The target was the exodeoxyribonuclease 7 small subunit from Actinomycetes.

Target sequence: MSEEDGKQKPTYEQARTRLEEIVTRLESGGAPLAESMKLWEAGEKLAAYCQQFLDSAKEKIEASKQTES

Starting nanobody, numbered sequentially rather than by an antibody scheme: EVQLVESGGGLVKPGGSLRLSCAASGFTLSLATSAWFRQAPGKEREFVSAIGVTGSTYYADSVKGRFTISRDNAKNSLYLQMNSLRAEDTAVYYCAAEVFDLDDDEIWLQNVWGQGTLVTVSS

Computed backbone of the complex, before any changes:
């Protein structure tokens, strides 16, 4: 496996935008079953990633509350 | 491994037409934002056209009305139909895609570029 220059962790906004596009494509209908399964699988993974981002932000907010005087 | 390979470049007279092709392998093109860029000698690479996951298309002002981007999901390929070509369209044309690598437990974002295909518009 070669190392991939130019790979980076997606920002929340990048992942959310792609997720929204995938959902829009699925909701429009007409995709063949194989394409729909790929879209659904990609959407599931991106949704989980976005959730992890939101959970991390929630932890930072809770930590800030603990440091208030 | 993810890859984009352009083809269809060549020499064409002003006013002529040419169709560029870009074959994707290692990822599903319809799940990516795909685009054409070009770079003329001595100039910066510039945006030409893009097509999104939803099928929405975008064009640089300089090519609007003359170029048409399309995607064939069954062939996993991107196309650029170039009409009414002008001398200033002479450039190396690059296919590019913004790809979410979802194969691992980790999610990565990768920009994939082809090696380019030369279009020369000359008498």
């Amino acid at each position: 496996m070669s190392e991939e220059d130019g790979k980076q962790k997606p920002t929340y906004e990048q992942a959310r935008t792609r997720l929204e596009e995938i959902v829009t494509r699925l909701e429009s209908g007409g995709a063949p079953l194989a394409e729909s399964m790929k879209l659904w699988e990609a959407g599931e993974k991106l949704a989980a990633y976005c959730q992890q981002f939101l959970d991390s932000a929630k932890e930072k907010i809770e930590a800030s509350k603990q440091t208030e005087s | 491994e993810v890859q984009l390979v352009e083809s269809g470049g060549g020499l064409v007279k002003p006013g002529g037409s040419l169709r560029l092709s870009c074959a994707a392998s290692g990822f599903t093109l319809s799940l990516a934002t795909s685009a054409w860029f070009r770079q003329a000698p001595g100039k910066e690479r510039e945006f030409v056209s893009a097509i999104g996951v939803t099928g929405s298309t975008y064009y640089a002002d300089s090519v609007k009305g003359r170029f048409t981007i399309s995607r064939d999901n069954a062939k996993n390929s991107l196309y650029l139909q170039m009409n009414s070509l002008r001398a200033e369209d002479t450039a190396v044309y690059y296919c590019a895609a913004e790809v979410f690598d979802l194969d691992d437990d980790e999610i990565w974002l990768q920009n994939v570029w082809g090696q380019g295909t030369l279009v020369t518009v000359s008498s």

All structures and binding effects below were computed, and none has been tested experimentally.

## Mutant 1: Glu98Met and Ile107Thr

In the binder's CDR3, Glu98 formed a salt bridge with target Arg18, while Ile107 lay against target Pro10, Lys45, Leu46 and Tyr49. Once both were replaced, the nanobody became a far weaker predicted binder than the starting design, which remained the reference. No reliable pose emerged, but losing a charge pair and hydrophobic surface together was a plausible cause.

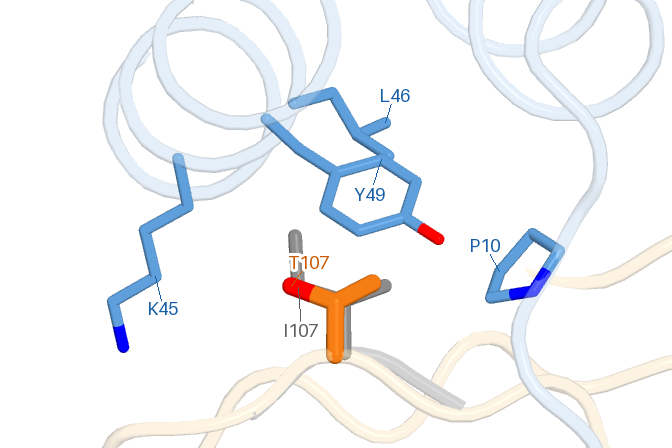
Ile107Thr, with the old side chain in gray, the new one in orange, and target Pro10, Lys45, Leu46 and Tyr49 in blue. Only one of the repeated predictions is pictured each time, with dashes for its possible hydrogen bonds; some don't hold up in repeat predictions, and the text doesn't count them.

## Mutant 2: Glu98Tyr and Leu109Arg

Glu98, the partner of target Arg18, was replaced along with Leu109, which rested on target Pro10 and Gln14. The predicted effect on binding was strongly negative. The complex could not be modeled with confidence. Removing an acid and adding arginine probably suited this basic patch poorly.

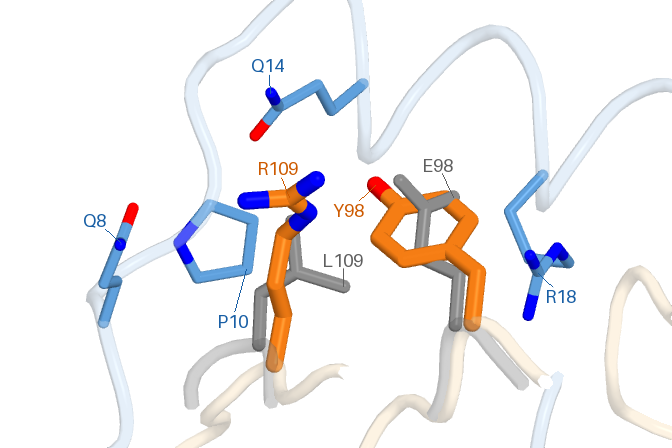
Leu109Arg and Glu98Tyr with target Gln8, Pro10, Gln14 and Arg18.

## Mutant 3: Ala32Asn and Glu106Asp

Ala32 in CDR1 only grazed target Arg18, and Glu106 in CDR3 paired with target Lys9. Predicted binding after these replacements was about unchanged, and neither was kept. The shorter Asp106 preserved the salt bridge. Asn32 gained a hydrogen bond to Arg18, perhaps offset by the loss of one between binder Thr28 and target Lys38.

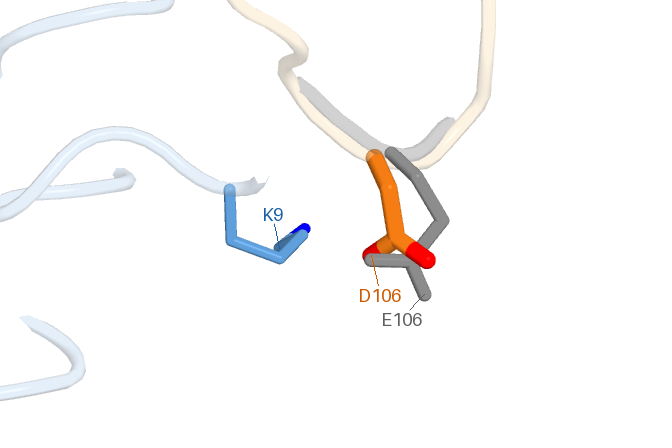
Glu106Asp with target Lys9.

## Mutant 4: Ser30Arg and Leu31Val

In CDR1, Ser30 brushed target Glu35, and Leu31 leaned on target Lys38 and Leu39. With both replacements in place, the target was predicted to be engaged less well than by the reference. The pose was too uncertain to explain why, though arginine's bulk or valine's shorter reach may have contributed.

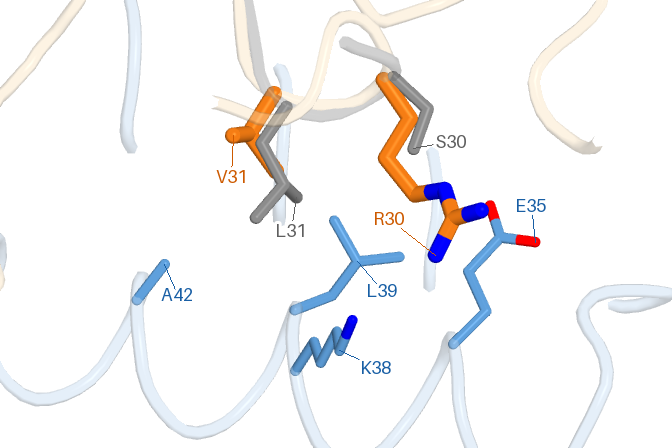
Leu31Val and Ser30Arg with target Glu35, Lys38, Leu39 and Ala42.

## Mutant 5: Ala32Val and Gln110Arg

Binder Ala32 sat at the edge of target Arg18, and Gln110 in CDR3 touched target Lys7. Computed against the reference, this pair came out negative for binding. There was no dependable pose, so repulsion between Arg110 and Lys7, or an awkward fit for the branched valine, remained conjecture.

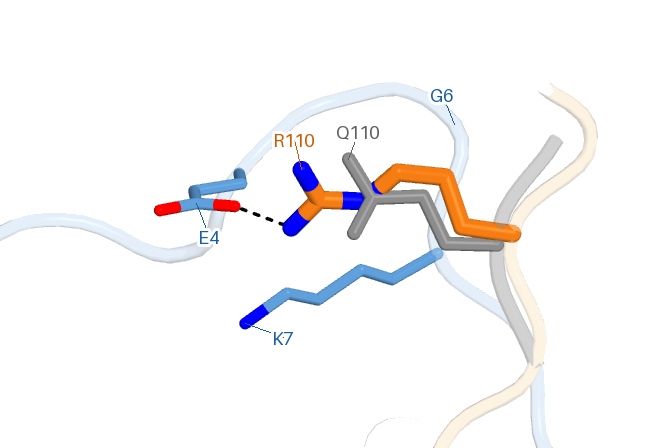
Gln110Arg with target Glu4, Gly6 and Lys7.

## Mutant 6: Thr28Ser and Leu102Phe

Thr28 in CDR1 hydrogen-bonded to target Lys38, and Leu102 in CDR3 met Ala42 and Lys45 on a target helix. Once these replacements were introduced, the nanobody became a tighter predicted binder and the new reference.

Ser28 kept the hydrogen bond, and Phe102 additionally reached target Leu46, which binder Ile107 no longer touched. Binder Ser30 and Leu31 settled against target Glu35 and Ala42, respectively. Broader packing along the helix may have helped, but neither replacement was tested alone.

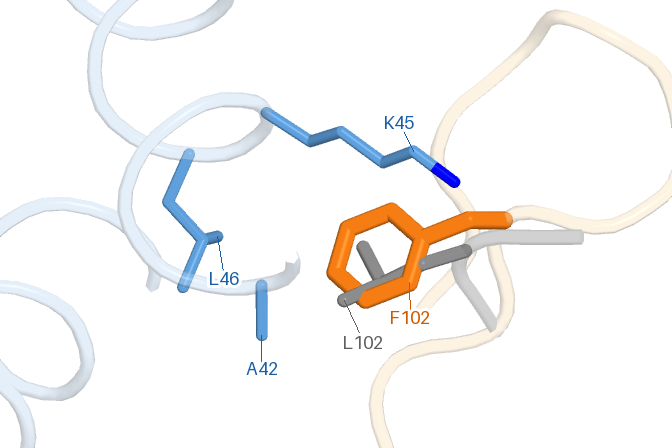
Leu102Phe with target Ala42, Lys45 and Leu46.

## Mutant 7: Gly52Lys and Glu106Asp

Gly52 in CDR2 had no consistent target contact, while binder Glu106 paired with target Lys9. The modeled effect on binding was positive, and both replacements joined the reference.

Lys52 formed a salt bridge with target Glu21, Asp106 held on to Lys9, and binder Ile107 regained target Leu46. Since Glu106Asp had appeared in a neutral pair, the lysine was the likelier contributor, although it was not isolated.

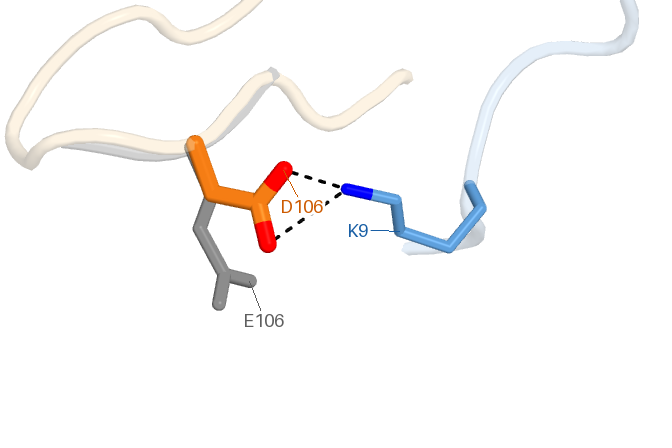
Glu106Asp beside target Lys9.

## Mutant 8: Thr33Asp

Thr33 in CDR1 hydrogen-bonded to target Arg18. Predicted binding after this single replacement was improved, and the mutant became the reference.

Asp33 formed a salt bridge with Arg18, joining binder Glu98, and binder Val53 gained a backbone hydrogen bond to target Glu21. The new carboxylate also sat near the negative Glu21, but the gains apparently outweighed that repulsion.

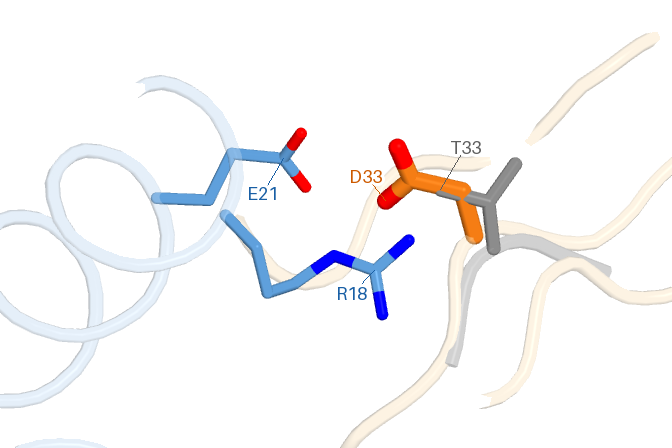
Thr33Asp with target Arg18 and Glu21.

## Mutant 9: Phe102Leu and Leu109Val

Binder Phe102 covered target Ala42, Lys45 and Leu46, while Leu109 touched target Pro10 and Gln14. With both replaced, the target was predicted to be engaged about as well as by the reference, which was retained.

Leu102 still reached Ala42 and Leu46 and made a backbone hydrogen bond to Lys45. Val109 lost Gln14 but kept Pro10 and a main-chain hydrogen bond with target Gln8. Smaller hydrophobic residues seemed sufficient here.

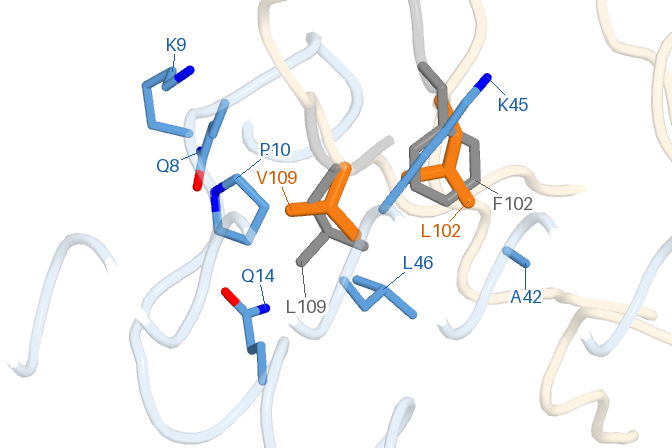
Leu109Val and Phe102Leu with target Gln8, Lys9, Pro10, Gln14, Ala42, Lys45 and Leu46.

## Mutant 10: Ser30Asn and Trp108Leu

Binder Ser30 touched target Glu35, and Trp108 in CDR3 lay along the target loop at Lys7, Gln8 and Lys9. Compared with the reference, the computed outcome was negative for binding. Both new residues kept those partners, but binder Leu31 lost target Lys38. That loss, or leucine covering the loop less fully than an indole ring, might have been responsible.

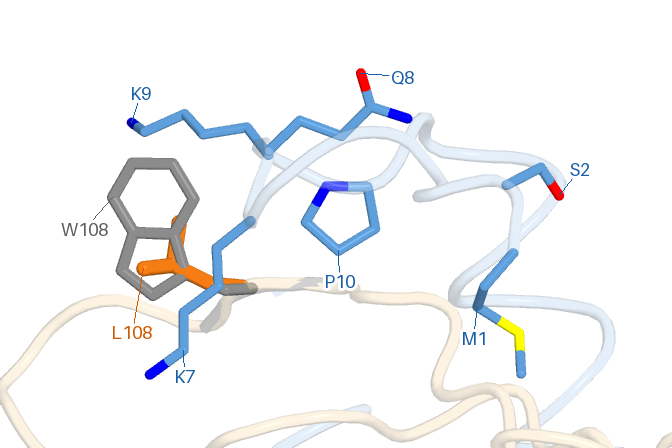
Trp108Leu with target Met1, Ser2, Lys7, Gln8, Lys9 and Pro10.

## Mutant 11: Ala32Arg and Asp106Leu

Binder Ala32 made glancing contact with target Arg18, and Asp106 paired with target Lys9. Once both were replaced, the nanobody became a much weaker predicted binder. No trustworthy pose was obtained. Leucine could not form the salt bridge, and an arginine near Arg18 may have added repulsion.

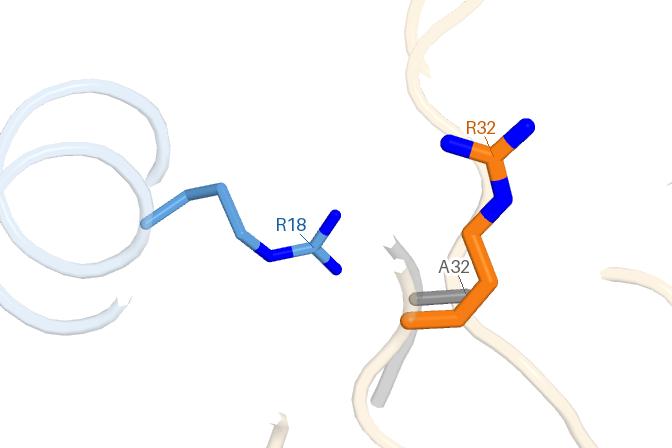
Ala32Arg with target Arg18.

## Mutant 12: Thr54Ser and Gln110Leu

Thr54 in CDR2 rested against target Glu21 and Thr24, and binder Gln110 against target Lys7. The predicted effect was neutral, so the reference stood. Both new residues kept those contacts, and binder Asp33 added packing against target Arg18. Neither the threonine methyl nor the glutamine amide appeared essential.

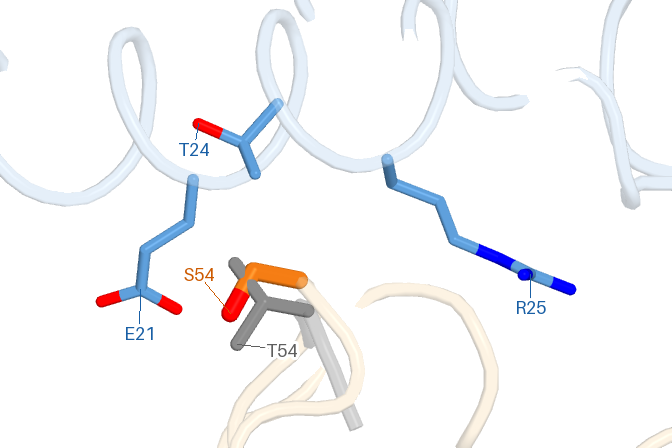
Thr54Ser with target Glu21, Thr24 and Arg25.

## Mutant 13: Asp33Glu and Ile107Leu

Binder Asp33 paired with target Arg18, and Ile107 nestled against target Pro10, Leu46 and Tyr49. Modeled binding after these replacements was reduced.

Glu33 lost the salt bridge while staying near the like charge of target Glu21. Leu107 lost Leu46, and binder Val53 lost its backbone hydrogen bond to Glu21. Charge and hydrophobicity were conserved, so side-chain length or branching probably mattered.

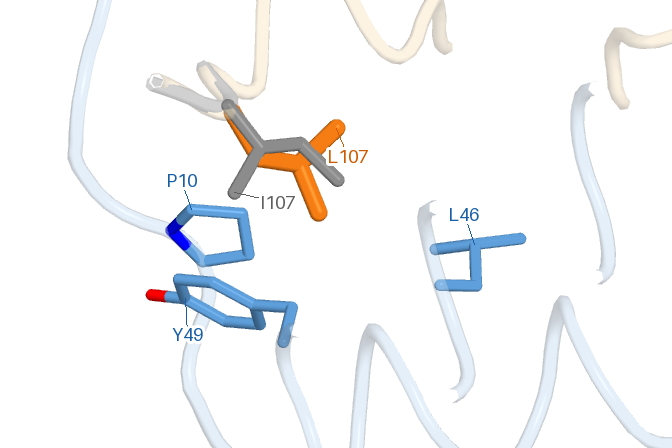
Ile107Leu with target Pro10, Leu46 and Tyr49.

## Mutant 14: Gln110Asn

Binder Gln110 lay against target Lys7. With asparagine in its place, the target was predicted to be engaged about as well as before, and the reference was kept. Asn110 still reached Lys7, suggesting that the extra length was dispensable. Elsewhere, binder Asp33 gained packing against target Arg18, and Leu31 lost target Ala42.

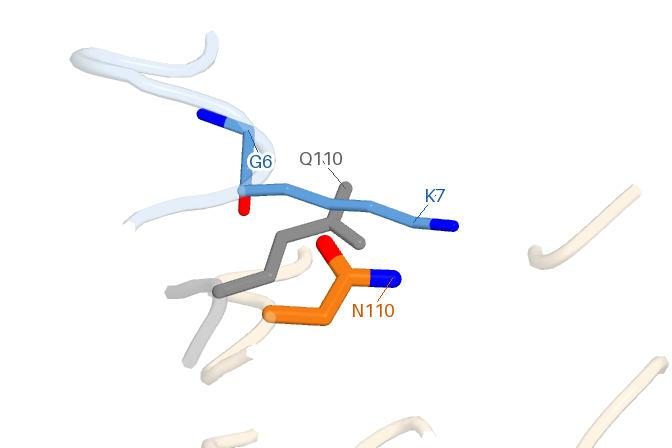
Gln110Asn with target Gly6 and Lys7.

## Mutant 15: Asp101Leu and Phe102Leu

In CDR3, Asp101 formed a salt bridge with target Lys7, and Phe102 covered target Ala42, Lys45 and Leu46. Computed against the reference, binding came out flat, and the pair was not kept.

Leu101 touched Lys7 without a charge pair, Leu102 retained only Ala42, and binder Ile107 gained a backbone hydrogen bond to target Lys9. Either the lost contacts contributed little or the new ones compensated.

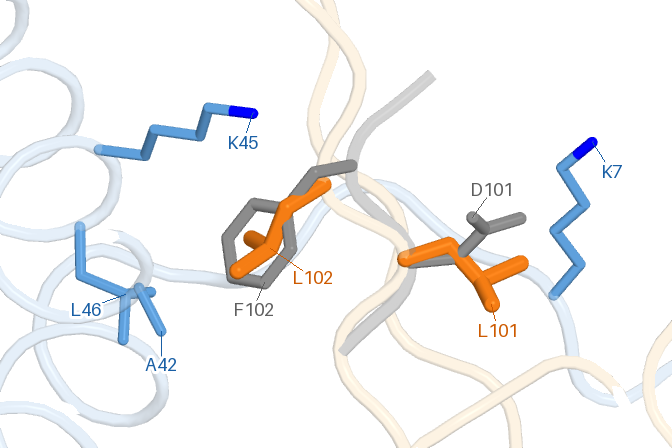
Phe102Leu and Asp101Leu with target Lys7, Ala42, Lys45 and Leu46.

## Mutant 16: Leu31Val and Phe100Gly

Binder Leu31 touched target Lys38, Leu39 and Ala42, while Phe100 in CDR3 sat among target Pro10, Gln14, Ala15, Arg18 and Leu46. Once both replacements were introduced, the nanobody became a far weaker predicted binder.

Val31 kept its contacts, but Gly100 made no lasting ones. Binder Asp106, Ile107 and Trp108 lost target Lys9, Leu46 and Gln8, respectively. New contacts, including a salt bridge from binder Asp103 to target Lys45, evidently did not compensate. Losing the ring probably unsettled CDR3, though Leu31Val had also appeared in an unfavorable pair.

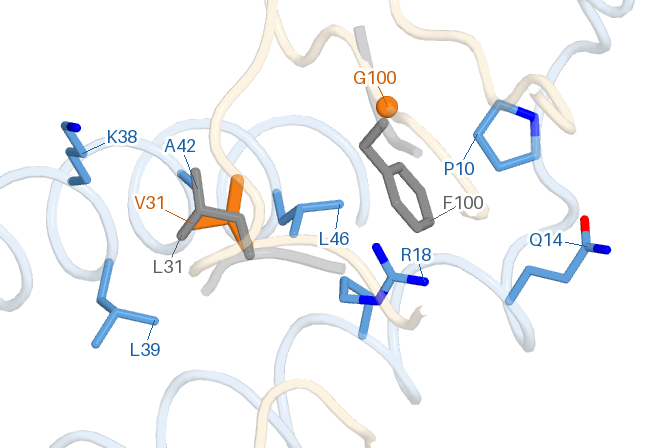
Leu31Val and Phe100Gly with target Pro10, Gln14, Arg18, Lys38, Leu39, Ala42 and Leu46.

## Mutant 17: Asp33Ser and Ile107Leu

In the reference, Asp33 paired with target Arg18, and Ile107 met target Pro10, Leu46 and Tyr49. The predicted effect of replacing them was negative.

Ser33 scarcely reached Arg18, Leu107 again lost Leu46, and binder Val53 lost its backbone hydrogen bond to target Glu21. Because Ile107Leu accompanied both replacements of Asp33, the cost could not be assigned to either position.

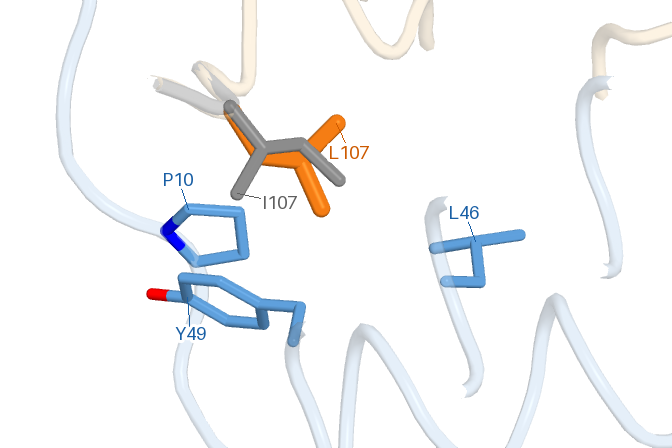
Ile107Leu beside target Pro10, Leu46 and Tyr49.

## The resulting design

Mutant 8 was the best overall, carrying Thr28Ser, Thr33Asp, Gly52Lys, Leu102Phe and Glu106Asp: EVQLVESGGGLVKPGGSLRLSCAASGFSLSLADSAWFRQAPGKEREFVSAIKVTGSTYYADSVKGRFTISRDNAKNSLYLQMNSLRAEDTAVYYCAAEVFDFDDDDIWLQNVWGQGTLVTVSS

It was predicted to bind far better than the starting nanobody, with moderate confidence in the interface. In the final model, binder Lys52 touched target Glu21 without a salt bridge, and the hydrogen bond from Ser28 to target Lys38 was absent, so both earlier interactions were uncertain.

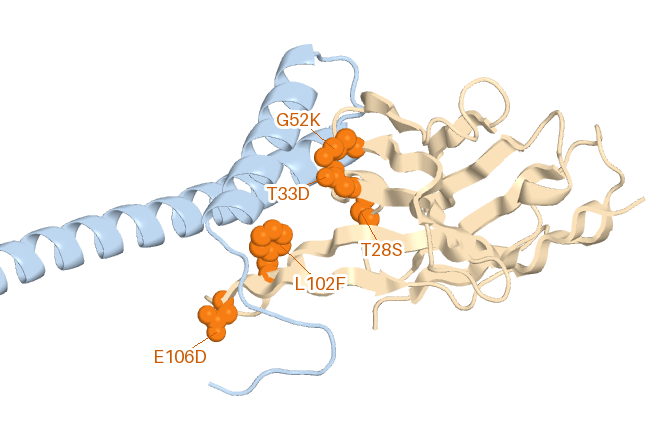
The final complex, with the target in pale blue, the binder in pale orange and side chains that differ from the start as orange spheres.

## What the predictions favored

The predictions favored acids facing the target's basic residues: binder Asp33 and Glu98 at target Arg18, and Asp or Glu at binder position 106 for target Lys9. Thr33Asp was the only gain traced to a single replacement.

They also favored a hydrophobic CDR3, with aromatic Phe100 and beta-branched Ile107 against target Pro10 and Leu46, and broad Trp108 along the target's Lys7 to Lys9 loop. Binder Leu31 supplied aliphatic packing around target Leu39, while Lys52 and Val53 met target Glu21. Other binder positions were more forgiving, accepting Thr or Ser at 54, Asp or Leu at 101, Phe or Leu at 102, Leu or Val at 109, and Gln, Asn or Leu at 110.

The things to avoid, all inferred from paired replacements, were placing arginine near the target's basic patch, removing the acidic partners of target Arg18 or Lys9, shrinking binder Phe100 or Trp108, and assuming that conservative swaps at binder Asp33 and Ile107 would preserve the fit.